# Reshaping a minibinder against a primase/polymerase domain

The starting design was a 69-residue minibinder that laid its second strand along a strand of the target, a DNA primase/polymerase bifunctional N-terminal domain-containing protein. All structures and binding effects described here were computed, and none was measured.

Target sequence: MDTQIGEVNLDWIPLSGIRLGKAGVQFDAVRIDGDAGRCVADLMEELTGGDPGPIVADALGRRPVYFLVPPRSTSHRPWPRVARPFNSGGGRVSYVPVPALSGRTWPLSWRFPPSEADRFVHTPLLNSVAWQLR

Starting binder sequence: NDYDEELVKVKVKFEREDGSIDEIYFQYFAPKAELNPESIFSIVRELVLAEVSEESDEKDVKILKIERE

Predicted starting complex, target first:
């Protein structure tokens, strides 16, 4: 059973728990660790008036933040060293962790879930913000 | 730190249901607790099945070799 939000098909989001999701087909991801990632998320929230698009935070380890962006949107632009894009380009299939929208997903959680209006984080804006924090 | 993740990069050789041999390169993040051979095998098998299922109706694969980079 695929996850649905209105008429939007989000079958890459698991129904429960945490699942590795393939980047490069239905979404790309940009990972920024720790406080830097959280600062970028704060700025994205401010600049978008409260609706930055889907953002996942991990409470453990390096405390990464994953910004979920449109597929194929990270490949043809430079990213600062603090921001790691995942798009399965370059001959290696890349997987990132994706939590369900509800239930037990610790240590991952949605800082902002996807919605019909904001299915993805806006890649050009994210890129601009990430370069400010490099 | 046991919760620090590593980016696991693997080359996987596997046998498809028709007997042909294929290879896929993967990367994914895993905490140190999941870097043991049993955890890597379980995750890799799941990922290979996901990849094969995109192009066929196969329900199983046989993992022949996992090489960690």
């Amino acid at each position: 059973m695929d996850t649905q939000i209105g008429e939007v098909n989000l079958d890459w989001i698991p129904l429960s728990g945490i699942r590795l999701g393939k980047a490069g087909v239905q979404f790309d991801a940009v990972r920024i660790d720790g406080d830097a990632g959280r600062c970028v998320a704060d700025l994205m929230e401010e600049l978008t008036g409260g609706d930055p698009g889907p953002i996942v935070a991990d409470a453990l380890g390096r405390r990464p933040v994953y910004f979920l962006v449109p597929p194929r949107s990270t490949s043809h632009r430079p990213w600062p060293r603090v921001a790691r894009p995942f798009n399965s380009g370059g001959g290696r299939v890349s997987y990132v962790p994706v939590p369900a929208l509800s239930g037990r997903t610790w240590p991952l959680s949605w800082r902002f879930p996807p919605s019909e209006a904001d299915r993805f984080v806006h890649t050009p804006l994210l890129n601009s913000v990430a370069w400010q924090l490099r | 730190n046991d919760y620090d993740e590593e980016l696991v990069k693997v080359k996987v050789k596997f046998e498809r249901e028709d007997g042909s041999i294929d290879e896929i390169y993967f990367q994914y993040f895993a905490p140190k607790a999941e870097l043991n051979p049993e955890s890597i095998f379980s995750i890799v098998r799941e990922l290979v099945l996901a990849e094969v299922s995109e192009e066929s109706d196969e329900k199983d694969v046989k993992i022949l070799k996992i090489e960690r980079e």

Binder Tyr25 and Gln27 made backbone hydrogen bonds to the target strand carrying Val93 and Tyr95. The binder's helix rested Leu47 against target Leu20 and Tyr95, while its Glu51 and Glu54 paired with target Lys22. Further salt bridges joined binder Glu5 to target Arg31 and binder Glu69 to target Arg92. Each variant was made by substituting binder residues in the best design so far.

## 1. Gln27 to Leu, Phe29 to Gln and Leu47 to Ile

Besides pairing the strands, Gln27 lay against target Arg92 and hydrogen-bonded to Ser94. Phe29, further along the strand, touched target Arg31 and Phe86, and helical Leu47 touched target Leu20 and Tyr95. Predicted binding was far weaker with the three substitutions, and they were dropped.

No reliable pose emerged. Losing both a polar side chain and an aromatic ring from the pairing strand may have been responsible, but no substitution was isolated.

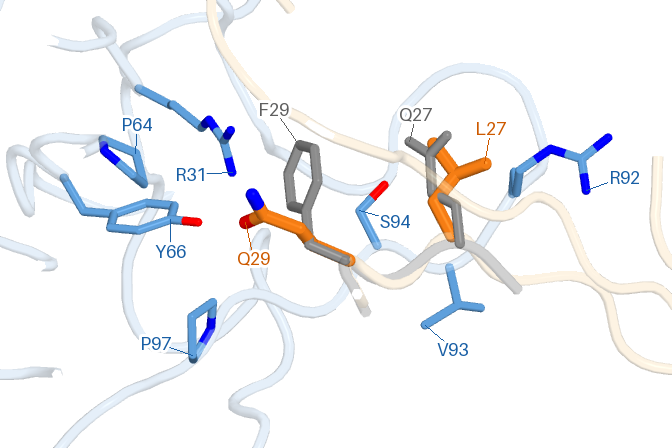
Phe29 to Gln and Gln27 to Leu, overlaid on the earlier pose near target Arg31, Arg92 and Ser94, with old side chains gray, new ones orange and target residues blue. The close-ups each come from a single predicted structure, whose polar contacts are dashed; only those that persist from model to model count as bonds in the text.

## 2. Tyr25 to Lys

Tyr25, in the second strand, leaned on target Arg92 and bonded through its backbone to Val93. Lysine gave a predicted gain and was carried forward.

Lys25 preserved both interactions, although it put a positive charge close to the arginine. The ring was apparently dispensable, but the contacts did not explain the improvement.

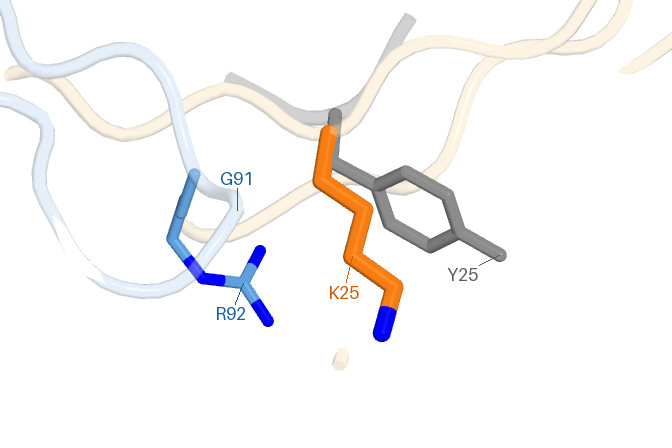
Tyr25 to Lys, beside target Gly91 and Arg92.

## 3. Glu5 to Asp

In the first strand, Glu5 formed a salt bridge with target Arg31 but also sat near the negatively charged target Asp58. Shortening it was computed to be highly favorable, and this variant became the best design so far.

Asp5 bridged both target Arg31 and Arg62, added a backbone hydrogen bond with Arg62, and was no longer close to Asp58. Binder Asp4 also settled against target Arg62, and binder Leu7 against target Phe86. Removing one methylene probably placed the carboxylate better between the arginines while easing repulsion.

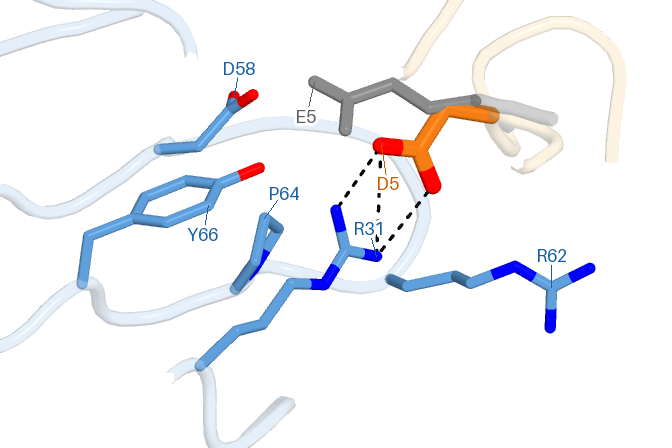
Glu5 to Asp, with target Arg31, Asp58 and Arg62.

## 4. Phe41 to His

Phe41, on the helix, had no persistent contact with the target. Predicted binding was essentially unchanged with histidine, so phenylalanine stayed. His41 found no partner either, which likely explained the indifference.

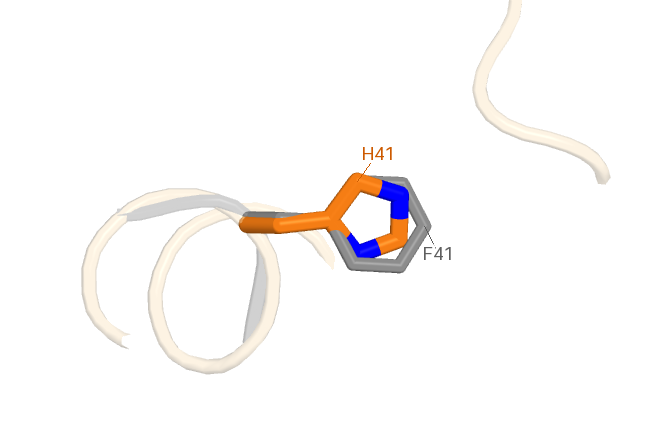
Phe41 to His, with no target residue near enough to draw.

## 5. Glu17 to Gln

Glu17 occupied a loop outside the interface. Neutralizing it made little difference to predicted affinity, and the substitution was not kept. Gln17 likewise stayed clear of the target.

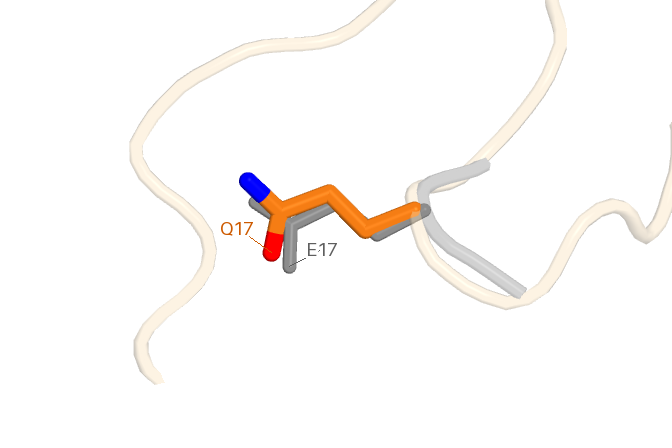
Glu17 to Gln, with no target residue in drawing range.

## 6. Glu54 to Ala

From the helix, Glu54 made a salt bridge with target Lys22. Alanine was computed to be about neutral and was not adopted.

The bridge disappeared at no evident cost, perhaps because binder Glu51 already paired with the same lysine.

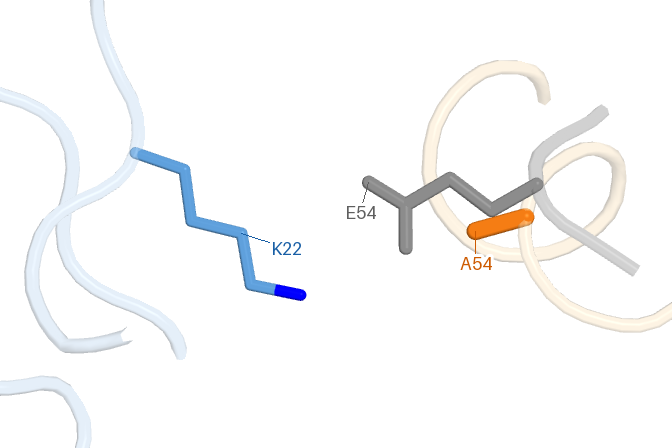
Glu54 to Ala, next to target Lys22.

## 7. Lys25 to Arg, Gln27 to Ser and Glu54 to Asp

Lys25 and Gln27 paired with the target strand and touched its Arg92, with Gln27 also bonding to its Ser94. Glu54 bridged to target Lys22. The combination brought a large predicted loss and was discarded.

The variant could not be placed on the target with confidence. Position 54 had tolerated alanine, so suspicion fell on the strand. Serine might have been too short to replace Gln27, although a contribution from Arg25 or Asp54 could not be excluded.

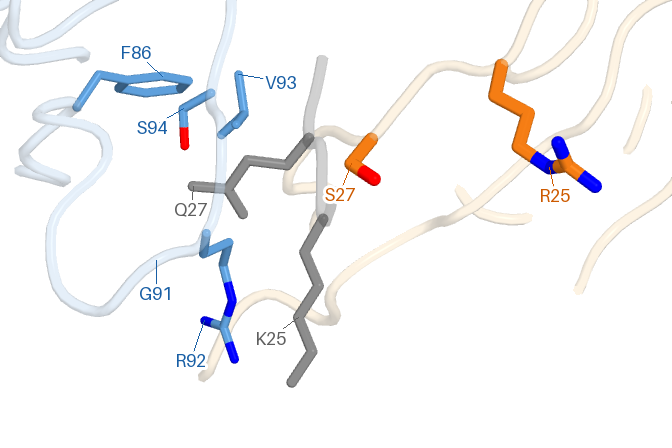
Gln27 to Ser and Lys25 to Arg, with target Arg92, Val93 and Ser94.

## 8. Glu69 to Trp

Glu69, the binder's last residue, formed a salt bridge with target Arg92. Tryptophan was predicted to destabilize the complex severely, and glutamate remained.

Trp69 lay against the arginine, but the bridge was gone. Binder Lys9 lost its contact with that arginine, and the charge of binder Lys25 was no longer near it. The carboxylate may have been what held Arg92 among these lysines, a job a neutral ring would do poorly.

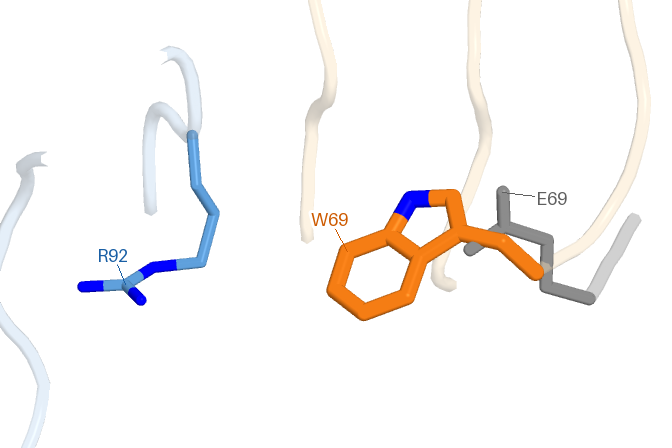
Glu69 to Trp, alongside target Arg92.

## 9. Ala50 to Leu

Helical Ala50 only grazed target Tyr95. Leucine produced neither a clear predicted gain nor a loss, and was left behind. It too merely brushed the tyrosine, so the extra bulk seemed to add no useful packing.

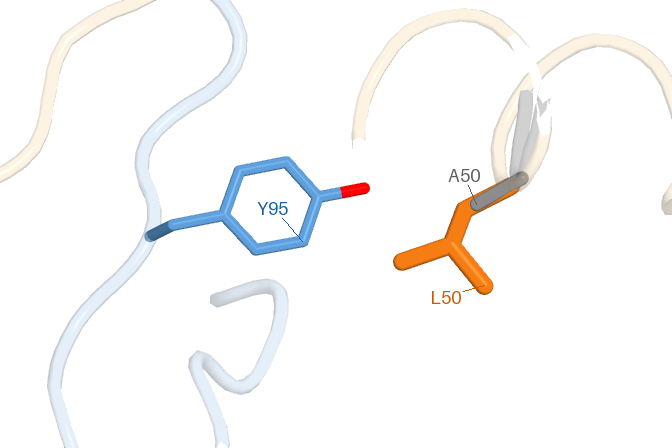
Ala50 to Leu, near target Tyr95.

## 10. Asp4 to Glu, Tyr28 to Phe and Glu69 to Arg

Asp4, in the opening loop, touched target Arg62, and Tyr28, in the second strand, touched target Leu20. Glu69 held its bridge to target Arg92. Together the substitutions were expected to reduce affinity sharply, and none was retained.

Glu4 gained a salt bridge with target Arg62 and Phe28 added contact with target Tyr95, but Arg69 had no lasting partner. Given variant 8, the charge reversal at position 69 was the likeliest cause, though it was not tested alone.

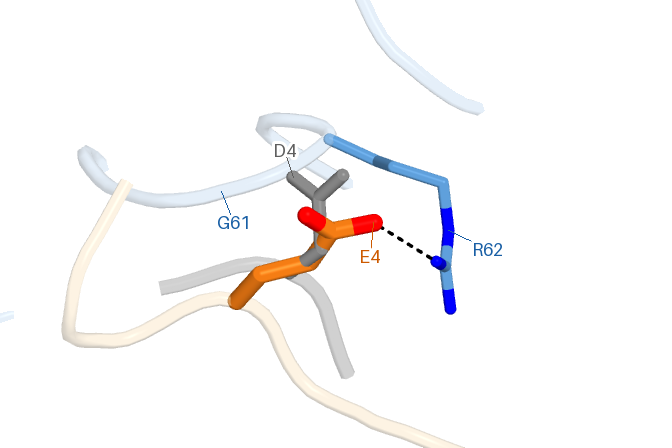
Asp4 to Glu, with target Gly61 and Arg62.

## 11. Phe26 to Gln

Phe26, in the pairing strand, rested on target Val93 and Tyr95 and made a backbone hydrogen bond with Arg92. Glutamine was computed to be strongly unfavorable and was rejected.

There was no trustworthy pose to inspect. A polar amide was probably a poor replacement for a hydrophobic side chain against the valine and the tyrosine ring.

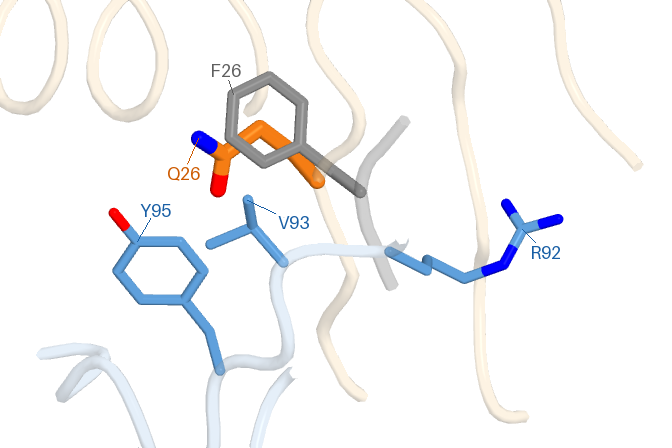
Phe26 to Gln, overlaid on the earlier pose with target Arg92, Val93 and Tyr95.

## 12. Phe26 to Val, Phe41 to His and Ala50 to Gly

Phe26 covered target Val93 and Tyr95, while on the helix Phe41 had no stable target contact and Ala50 skimmed Tyr95. Predicted binding was stronger, and all three substitutions entered the best design so far.

Val26 kept the backbone bond to target Arg92 and the contact with Tyr95, while binder Ile24 took over the packing on target Val93. Neither His41 nor Gly50 engaged the target. Unlike glutamine, valine is hydrophobic, and it also favors strands, so it plausibly helped. His41 had been neutral alone, but the effects of Val26 and Gly50 could not be separated.

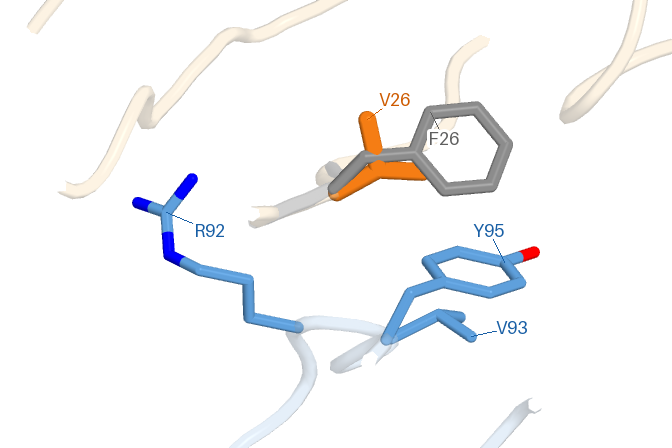
Phe26 to Val, with target Arg92, Val93 and Tyr95.

## 13. Asn1 to Ser, Glu17 to Gln and Pro31 to Tyr

Asn1 lightly touched target Gly61, whereas loop residue Glu17 and second-strand Pro31 made no consistent contact. Computed affinity stayed about level, and the variant was set aside.

Tyr31 hydrogen-bonded to target Asp58 and binder Phe29 reached target Tyr66, but binder Asp5 now lay near Asp58. That repulsion may have offset the new contacts.

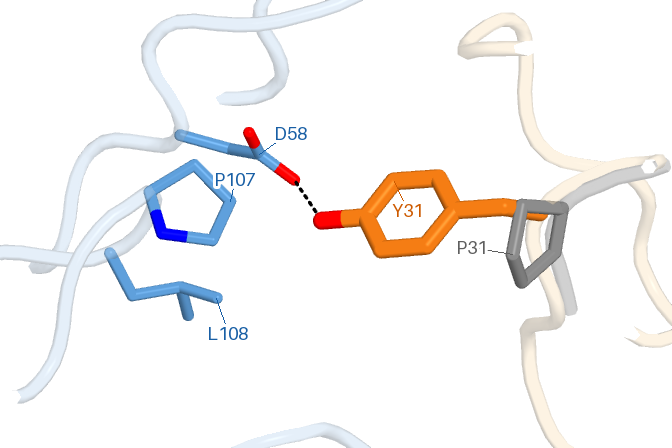
Pro31 to Tyr, with target Asp58, Pro107 and Leu108.

## 14. Val26 to Ile, Glu51 to Ala and Glu54 to Ile

Val26 touched target Tyr95 and made a backbone bond with Arg92. Both helical glutamates bridged to target Lys22, and Glu51 also hydrogen-bonded to Tyr95. The result was a predicted loss, so the best design so far stood.

Ile26 reproduced the valine's contacts, but Ala51 scarcely reached the tyrosine and Ile54 lost touch with the target. Since removing Glu54 alone had been tolerated, losing Glu51, or both partners of the lysine at once, was the more probable explanation.

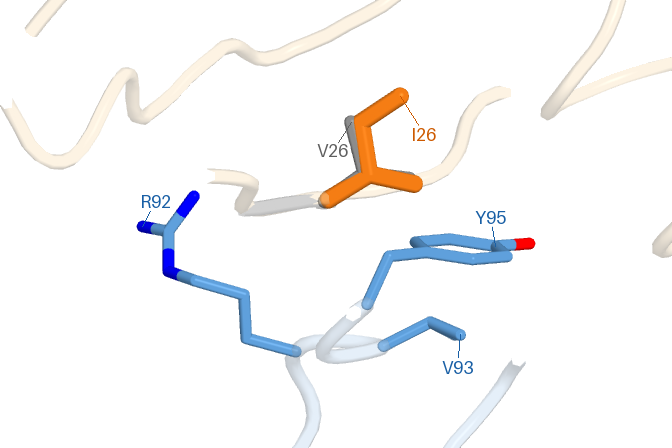
Val26 to Ile, with target Arg92, Val93 and Tyr95.

## 15. Asn1 to Ser

At the binder's amino terminus, Asn1 made glancing contact with target Gly61. Serine alone left predicted binding much as it was and was not taken forward. Its contact with the glycine was equally marginal.

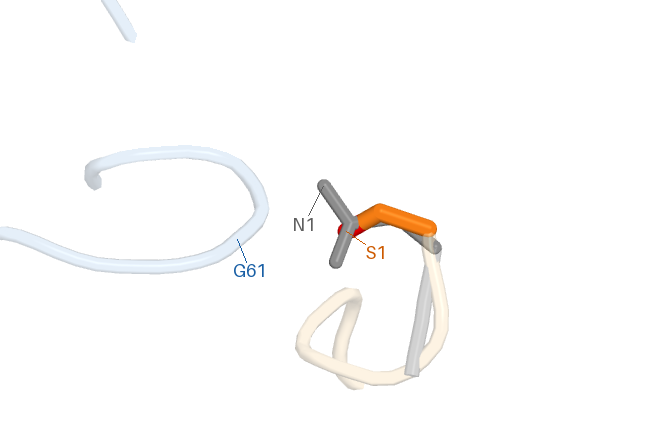
Asn1 to Ser, near target Gly61.

## 16. Glu46 to Gln

Glu46 sat on the helix without a regular target partner. The substitution had no appreciable computed effect and was not kept. Gln46 did not engage the target either, suggesting that this charge mattered little.

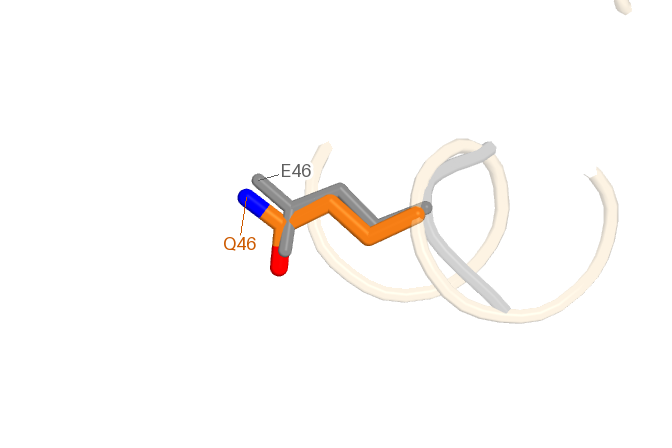
Glu46 to Gln, with no target residue close enough to show.

## The final design and what the target favors

The overall best was variant 12, carrying Glu5 to Asp, Tyr25 to Lys, Phe26 to Val, Phe41 to His and Ala50 to Gly. Its predicted binding was far stronger than that of the starting design, and its interface was modelled with confidence.

Final binder sequence: NDYDDELVKVKVKFEREDGSIDEIKVQYFAPKAELNPESIHSIVRELVLGEVSEESDEKDVKILKIERE

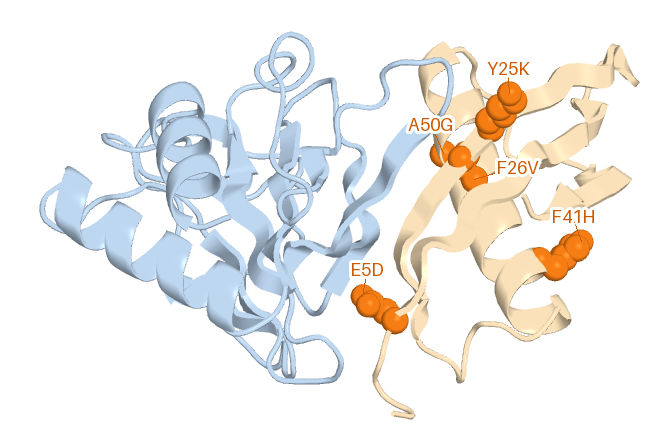
The whole final complex, with the target pale blue, the binder pale orange and side chains that differ from the start as orange spheres.

The predictions favored a binder that paired residues 25 to 27 with the target strand at Val93 to Tyr95. Lysine was preferred to tyrosine at binder position 25, and position 26 appeared to need a hydrophobic side chain. Gln27 seemed worth preserving for its bond to target Ser94, although it was only replaced in combinations. Around this core, binder Leu7 and Phe29 packed against target Phe86, Ile24 against target Val93, and Tyr28 and Leu47 against target Leu20.

They also favored well-placed acids facing the target's basic residues: aspartate at binder position 5 for Arg31 and Arg62, glutamate at 69 for Arg92, and probably glutamate at 51 for Lys22. Single substitutions at binder positions 1, 17, 41, 46, 50 and 54 made little difference. The predictions argued against putting a polar residue such as glutamine at 26, giving up the acid at 69 and, less certainly, stripping both acids from 51 and 54.